Designing a minibinder against methionine sulfoxide reductase MsrA

The starting design is a 63-residue minibinder with a long N-terminal loop followed by two helices, set against the peptide methionine sulfoxide reductase MsrA from Alphaproteobacteria. All structures and outcomes here are computed rather than measured, with each effect judged by comparing predicted interfaces.

Target sequence: MKYLLIILLLNAPQADVVKANKKLDYAILAGGCFWCVEADFEKLNGVKEAISGYTGGDMNYPTYRNHGKHIEAVKVYFDPKVISYTEILNNYWYNIDPTDSGGQFCDRGNSYKAAIFANNDQLTTARISKEYISKNKPFKSPITVPILKSKKFWVAEEYHQDYYKKNPIRYNYYRKGCRRDAVLRRLWK

Starting binder: PPFDFDGYDDEGQSPEEALEFIRMFAALLRKAKDPEDREFFRRWVQFEIRQYGRALARRARAQ

This is the structural model for those sequences.
Amino acid sequence: MKYLLIILLLNAPQADVVKANKKLDYAILAGGCFWCVEADFEKLNGVKEAISGYTGGDMNYPTYRNHGKHIEAVKVYFDPKVISYTEILNNYWYNIDPTDSGGQFCDRGNSYKAAIFANNDQLTTARISKEYISKNKPFKSPITVPILKSKKFWVAEEYHQDYYKKNPIRYNYYRKGCRRDAVLRRLWK
Amino acid sequence: PPFDFDGYDDEGQSPEEALEFIRMFAALLRKAKDPEDREFFRRWVQFEIRQYGRALARRARAQ
């Protein structure tokens, strides 16, 4: 009698817990160099993983050196019980220059433009988030970041994944030299 | 990223701040032994010299 109850509890709860833990939400966000965007999101409580990639264009099998009109972006997987999509977007705004339509920081051109790639369930929330930050920003320049309908996300080469962990010296000097944090402090303060 | 910095201008940066970046990357270049690291830091020194020139030009225009 005791052993039957233990077996049933171990089998049933374990299966449900495993399935529930695989139901992460995700956001697809472009904020310039995906090394920096990945690093910024992987610090957040409730973010399980951030994957660097290419999206927004039409080229199949894009690469770092050849991705057509694709934009560098990060697919952020998060636990919606810990952090909401609205909270993800709030962190996004403070980690980019949303007034820059030509790139982000030292990185110029189409590959480094900021954008929110939203699916149908995310569009309304993304628009509300953009309206809120537009009204509450400490600067006069308009928010130029578009909200785009999401497209296929292509995972970038393994070399680019977790670059801030794999190459901390080059990463940190790149981030510093690109003025990312210095510009953000001036902009958002 | 292709590291194309030619269009970049940090409009909020002073010439003094740009000089600090030149000093930092020049010191890193002097210490670096690996050829790829040396090339990485050399490219940054060149970039920082351009940022210094742009900061000086902005100061001159503001006067």

The binder's loop runs from the target's Trp35 and Tyr64, past Phe105, Cys106 and Arg108, to Arg179 and Arg186. Its helices lay hydrophobic side chains over the target helix bearing Tyr173, Tyr174 and Gly177, while its acidic residues pair with the target's Arg170 and Arg179. Each candidate changes binder residues in the parent, meaning the best design so far.

1. Ala26→Ser makes no appreciable difference to the prediction. Neither residue at this first-helix position keeps a contact with the target, so the added hydroxyl has no partner there. The parent stays.

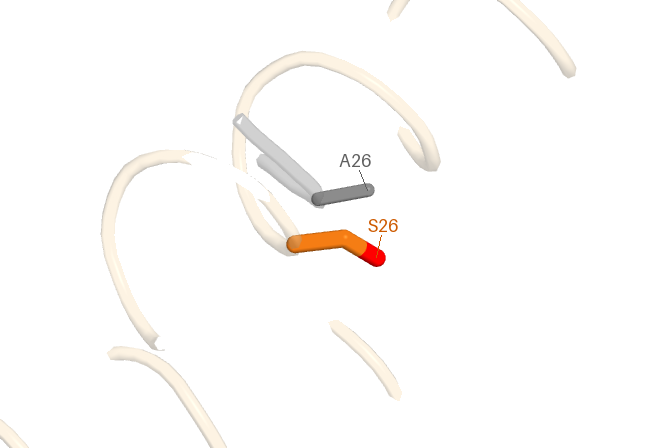
Ala26→Ser, with no target residue near enough to draw; close-ups show the old side chain in gray, the new in orange and target residues in blue. Only one of the repeated predictions is pictured each time, with dashes for its possible hydrogen bonds; a bond that most other predictions lack is treated as absent in the text.

2. Phe25→Trp is computed to be strongly unfavorable. The phenyl ring, on the first helix, lies against the target's Tyr173 and Gly177. With tryptophan the binder cannot be placed reliably, so a poor fit for the larger ring is only an inference. Phenylalanine stays.

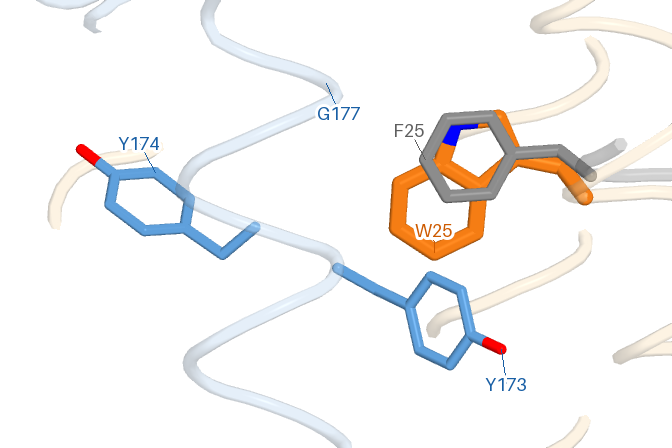
Phe25→Trp beside the target's Tyr173, Tyr174 and Gly177.

3. Asp37→Trp gives a much poorer predicted binder. This second-helix aspartate forms a salt bridge with the target's Arg170, which a neutral indole cannot replace. The resulting pose is too uncertain to interpret, and either lost charge or added bulk could be responsible. The change is dropped.

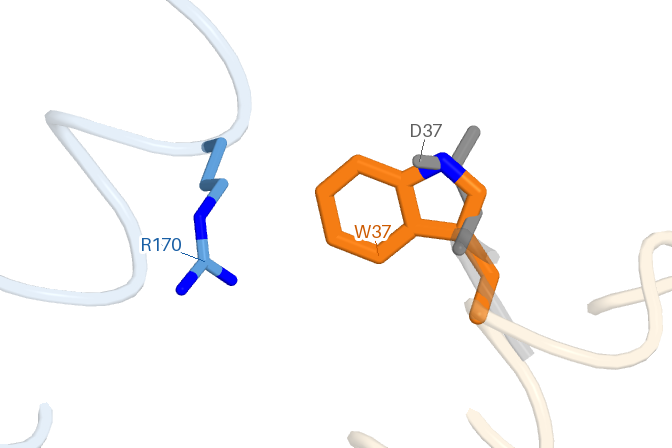
Asp37→Trp beside the target's Arg170.

4. With Pro1→Phe, the modelled interface holds level. The N-terminal proline touches the target's Cys33, Trp35 and Tyr64. Phenylalanine retains the Trp35 contact and a hydrogen bond from its backbone to Tyr64, but its ring brings no advantage and is not kept.

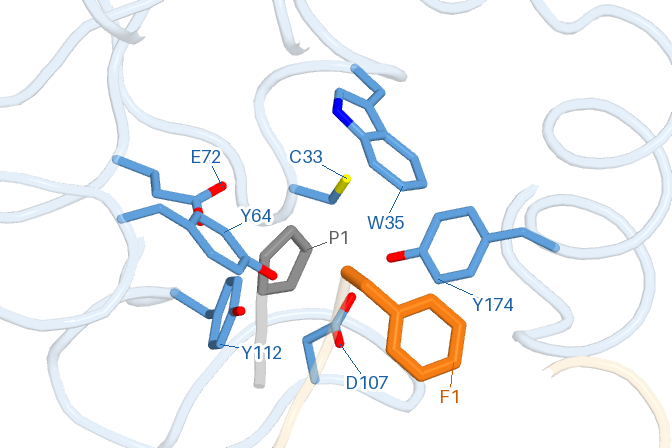
Pro1→Phe among target residues including Cys33, Trp35 and Tyr64.

5. Phe5→Trp is computed to be neutral. Either ring rests on the target's Cys106, so this loop position apparently has room for extra bulk without rewarding it. The parent is unchanged.

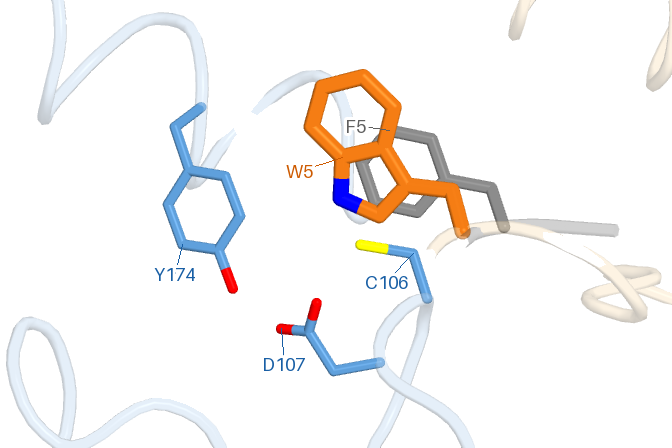
Phe5→Trp with the target's Cys106, Asp107 and Tyr174.

6. Pro2→Val is expected to bind about as well as the parent. Proline leans on the target's Tyr112, whereas valine, which has a free backbone NH, hydrogen-bonds through its backbone to Tyr64. The exchange seems even, and proline stays.

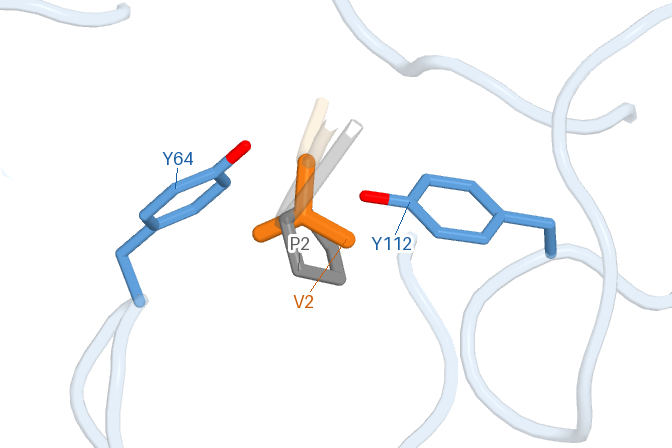
Pro2→Val with the target's Tyr64 and Tyr112.

7. With Leu28→Ala, the modelled interface improves greatly. Both residues contact the target's Tyr173 from the first helix, so a methyl group is enough to reach it. Elsewhere, the binder's Asp10 settles against the target's Arg179 and Pro1 loses its hydrogen bond to Tyr64. Less bulk may let the helix seat better, though the contacts hardly explain so large a gain. This candidate becomes the parent.

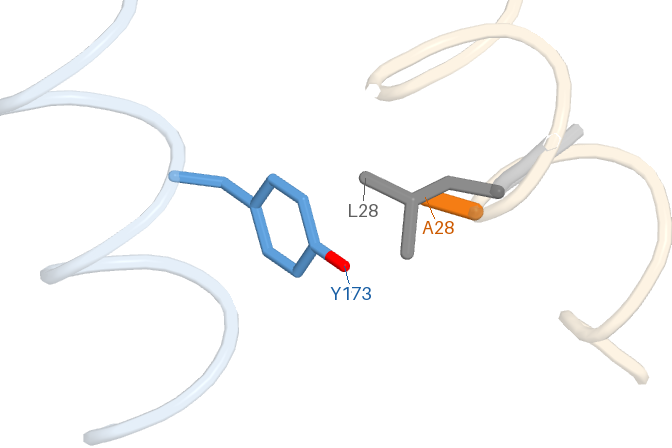
Leu28→Ala against the target's Tyr173.

8. Asp6→Glu leaves predicted binding essentially where it was. The loop aspartate only grazes the target's Arg108, and glutamate, despite its longer reach, finds no lasting partner. It is not adopted.

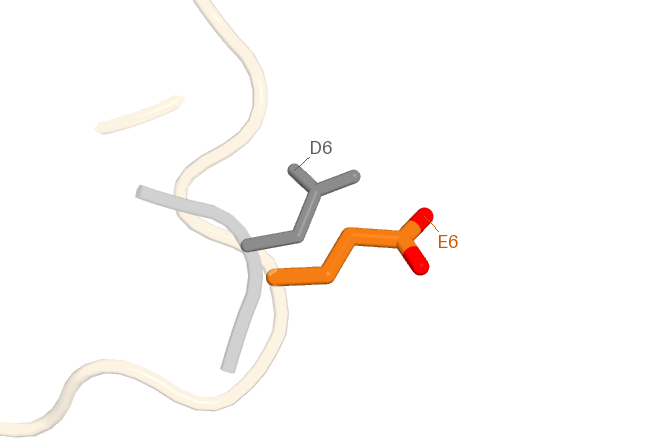
Asp6→Glu, with no target residue within drawing distance.

9. Asp10→Asn is expected to be a weaker binder. In the parent, this loop aspartate makes salt bridges with the target's Arg179 and Arg186. Asparagine merely brushes Arg179, and the binder's Phe5 also leaves Cys106. Since the two side chains are nearly the same shape, the lost charge is the likely cause. Aspartate stays.

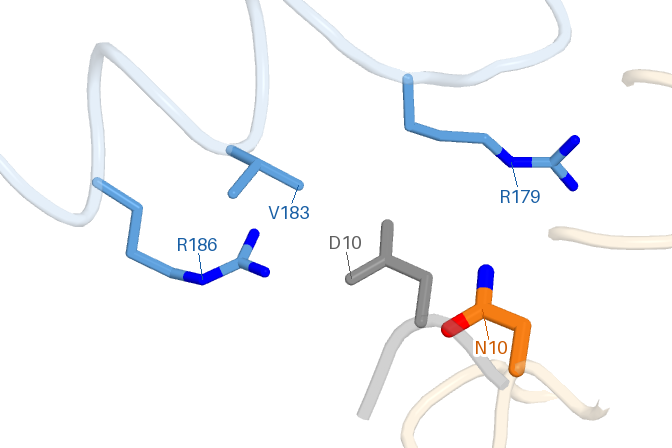
Asp10→Asn near the target's Arg179, Val183 and Arg186.

10. Gly12→Leu together with Glu48→Lys has no clear computed effect. In the loop, leucine lies against the target's Arg186, which glycine scarcely reached. On the second helix, lysine gives up the salt bridge to Arg179 but touches the target's Gly177 and hydrogen-bonds to its backbone. Gains and losses may cancel, or both changes may matter little. Neither is kept.

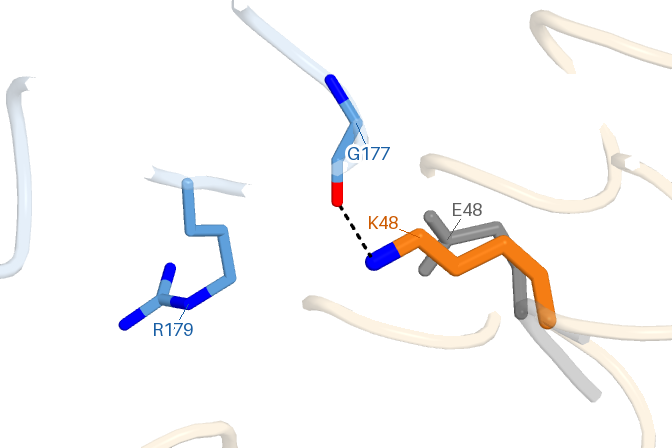
Glu48→Lys with the target's Gly177 and Arg179.

11. Met24→Val with Trp44→Phe is a better predicted binder. Valine on the first helix keeps methionine's contacts with the target's Tyr173 and Lys176, and phenylalanine on the second keeps tryptophan's with Tyr174 and Gly177. The binder's Gln51 also comes to rest on Arg179. Smaller hydrophobic groups may fit this surface more snugly, but the credit cannot be divided between them. Both are carried forward.

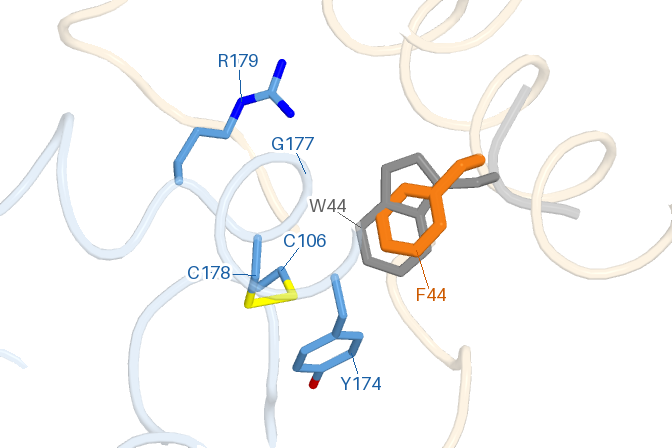
Trp44→Phe among target residues including Tyr174, Gly177 and Arg179.

12. When Tyr8→Trp is combined with Glu36→Trp, the modelled interface deteriorates. In the loop, Trp8 keeps tyrosine's contacts with the target's Phe105, Cys106 and Arg108, reaches Arg179 and Val183, and hydrogen-bonds to the Phe105 backbone. On the second helix, Trp36 lies on the target's Arg170, which glutamate only skimmed, while the binder's Phe40 loses that arginine. Displacing Phe40 or removing a nearby acid might be the cost, but neither change is tested alone. Despite the added contacts, the parent stays.

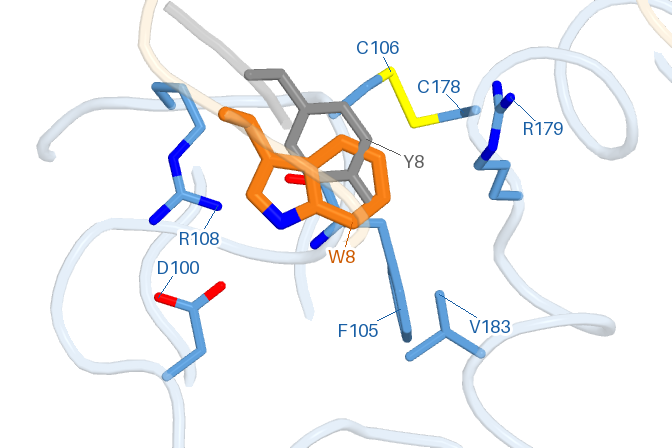
Tyr8→Trp among target residues including Phe105, Cys106, Arg108, Arg179 and Val183.

13. Asp4→Asn is computed to be favorable. Aspartate makes only glancing contact with the target's Cys106, whereas asparagine forms a backbone-to-backbone hydrogen bond with Arg108. The N-terminus shifts too: Pro1 trades the target's Trp35 for His67, Glu72 and Ser111, and Pro2 leaves Tyr112. Because the new bond uses main-chain atoms, the neutral side chain probably helps indirectly, by letting the loop lie differently. This is the new parent.

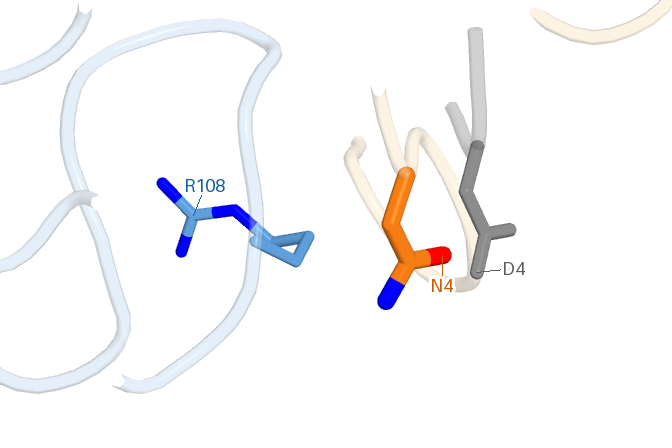
Asp4→Asn next to the target's Arg108.

14. Phe40→Ala is expected to be a far weaker binder. From the second helix, the phenyl ring spans the target's Arg170, Tyr173 and Tyr174, and alanine holds on to none of them. New contacts elsewhere, including a salt bridge from the binder's Glu17 to Arg186, do not compensate. The ring appears to be an anchor, and it stays.

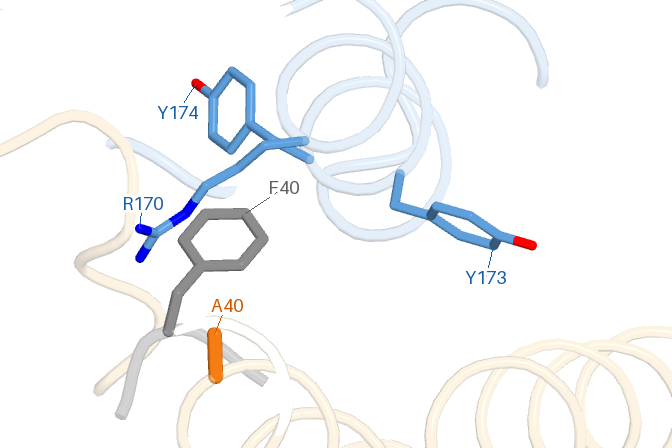
Phe40→Ala with the target's Arg170, Tyr173 and Tyr174.

15. Pro2→Leu plus Ala28→Phe makes the modelled interface deteriorate sharply. Leu2 keeps proline's contact with the target's Tyr64 and adds a hydrogen bond to it, but loses Arg65, and Pro1 slips from several partners. Phe28 still touches Tyr173. Crowding at position 28 would fit the earlier benefit of trimming leucine, although the paired change leaves that unproven. Both are discarded.

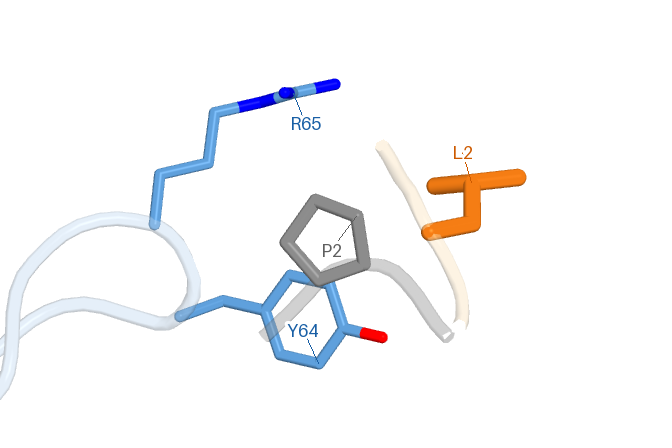
Pro2→Leu beside the target's Tyr64 and Arg65.

16. Glu48→Asp is neither a better nor a poorer predicted binder. The shorter acid preserves the salt bridge to the target's Arg179. Pro1 loses His67, Glu72 and Ser111 with no net penalty, which cautions against reading much into those terminal contacts. Glutamate stays.

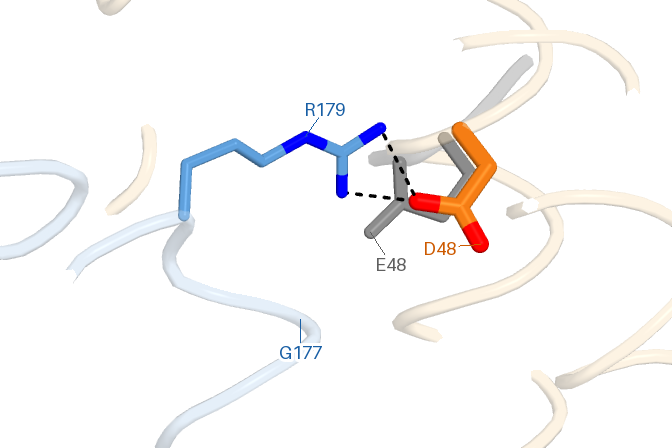
Glu48→Asp with the target's Gly177 and Arg179.

17. Asn4→Trp is computed to be unfavorable. The backbone hydrogen bond to the target's Arg108 disappears, tryptophan finds no stable contact, and Pro1 loses its bond to Tyr64. The bulky ring plausibly disturbs the loop path that asparagine allows, so asparagine remains.

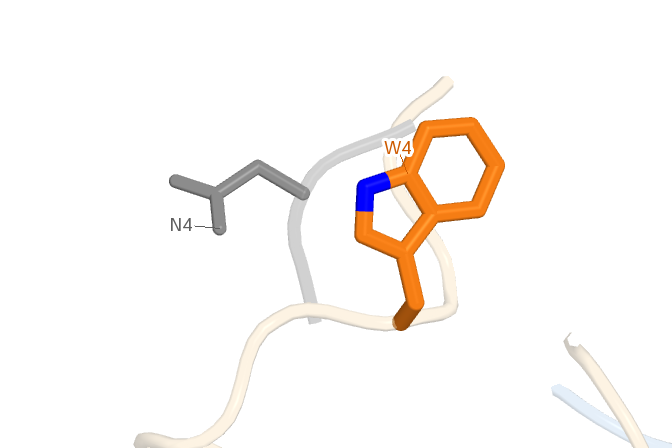
Asn4→Trp, with the old binder laid onto the new pose and no target residue near enough to draw.

18. Tyr8→Leu alongside Gln51→Glu is a much poorer predicted binder. Leucine still touches the target's Phe105 and Cys106 but exchanges Arg108 for Arg179. On the second helix, glutamate loses glutamine's contact with Arg179 and forms no salt bridge, despite the complementary charge. Either change could be responsible, and neither is kept.

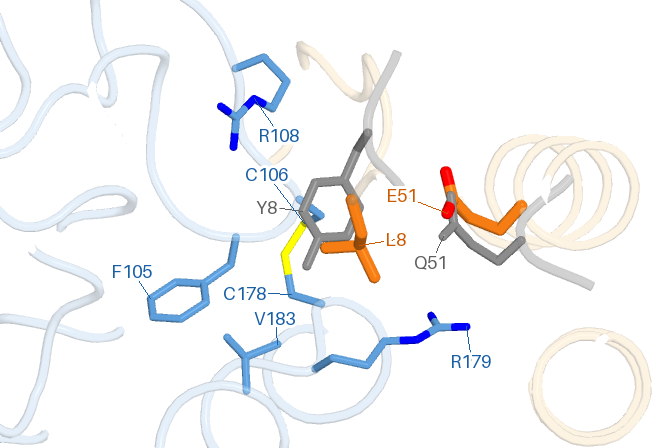
Tyr8→Leu and Gln51→Glu with target residues including Phe105, Cys106, Arg108 and Arg179.

The best design overall is candidate 13, carrying Asp4→Asn, Met24→Val, Leu28→Ala and Trp44→Phe. Its interface is confidently modelled, and it is expected to be a far stronger binder than the start.

Final binder: PPFNFDGYDDEGQSPEEALEFIRVFAAALRKAKDPEDREFFRRFVQFEIRQYGRALARRARAQ

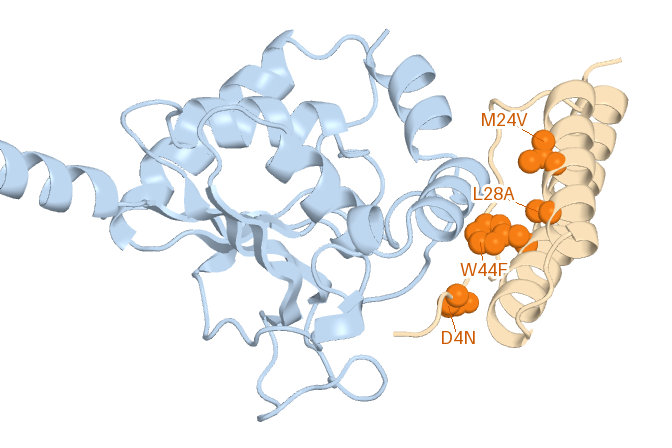
The final complex, with the target pale blue, the binder pale orange and side chains that differ from the start as orange spheres.

The predictions favor a closely fitted hydrophobic face over the target's Tyr173, Tyr174 and Gly177. On the binder, that means phenylalanine at 25 and 40, a small residue at 28 and, as a pair, valine at 24 and phenylalanine at 44. They also favor aspartate at 10 for the target's Arg179 and Arg186, and at 37 for Arg170, while either acid serves at 48. In the loop, asparagine suits position 4, where the backbone meets the target's Arg108. Tyr8 over the target's Phe105 and Cys106 is worth retaining, though it was only replaced alongside other changes.

The changes to avoid, on these predictions, are tryptophan at 4, 25 or 37, removal of the ring at 40, loss of the charge at 10 and, probably, renewed bulk at 28. Binder positions 1, 2, 5, 6 and 26 tolerate the single changes tried but gain nothing from them.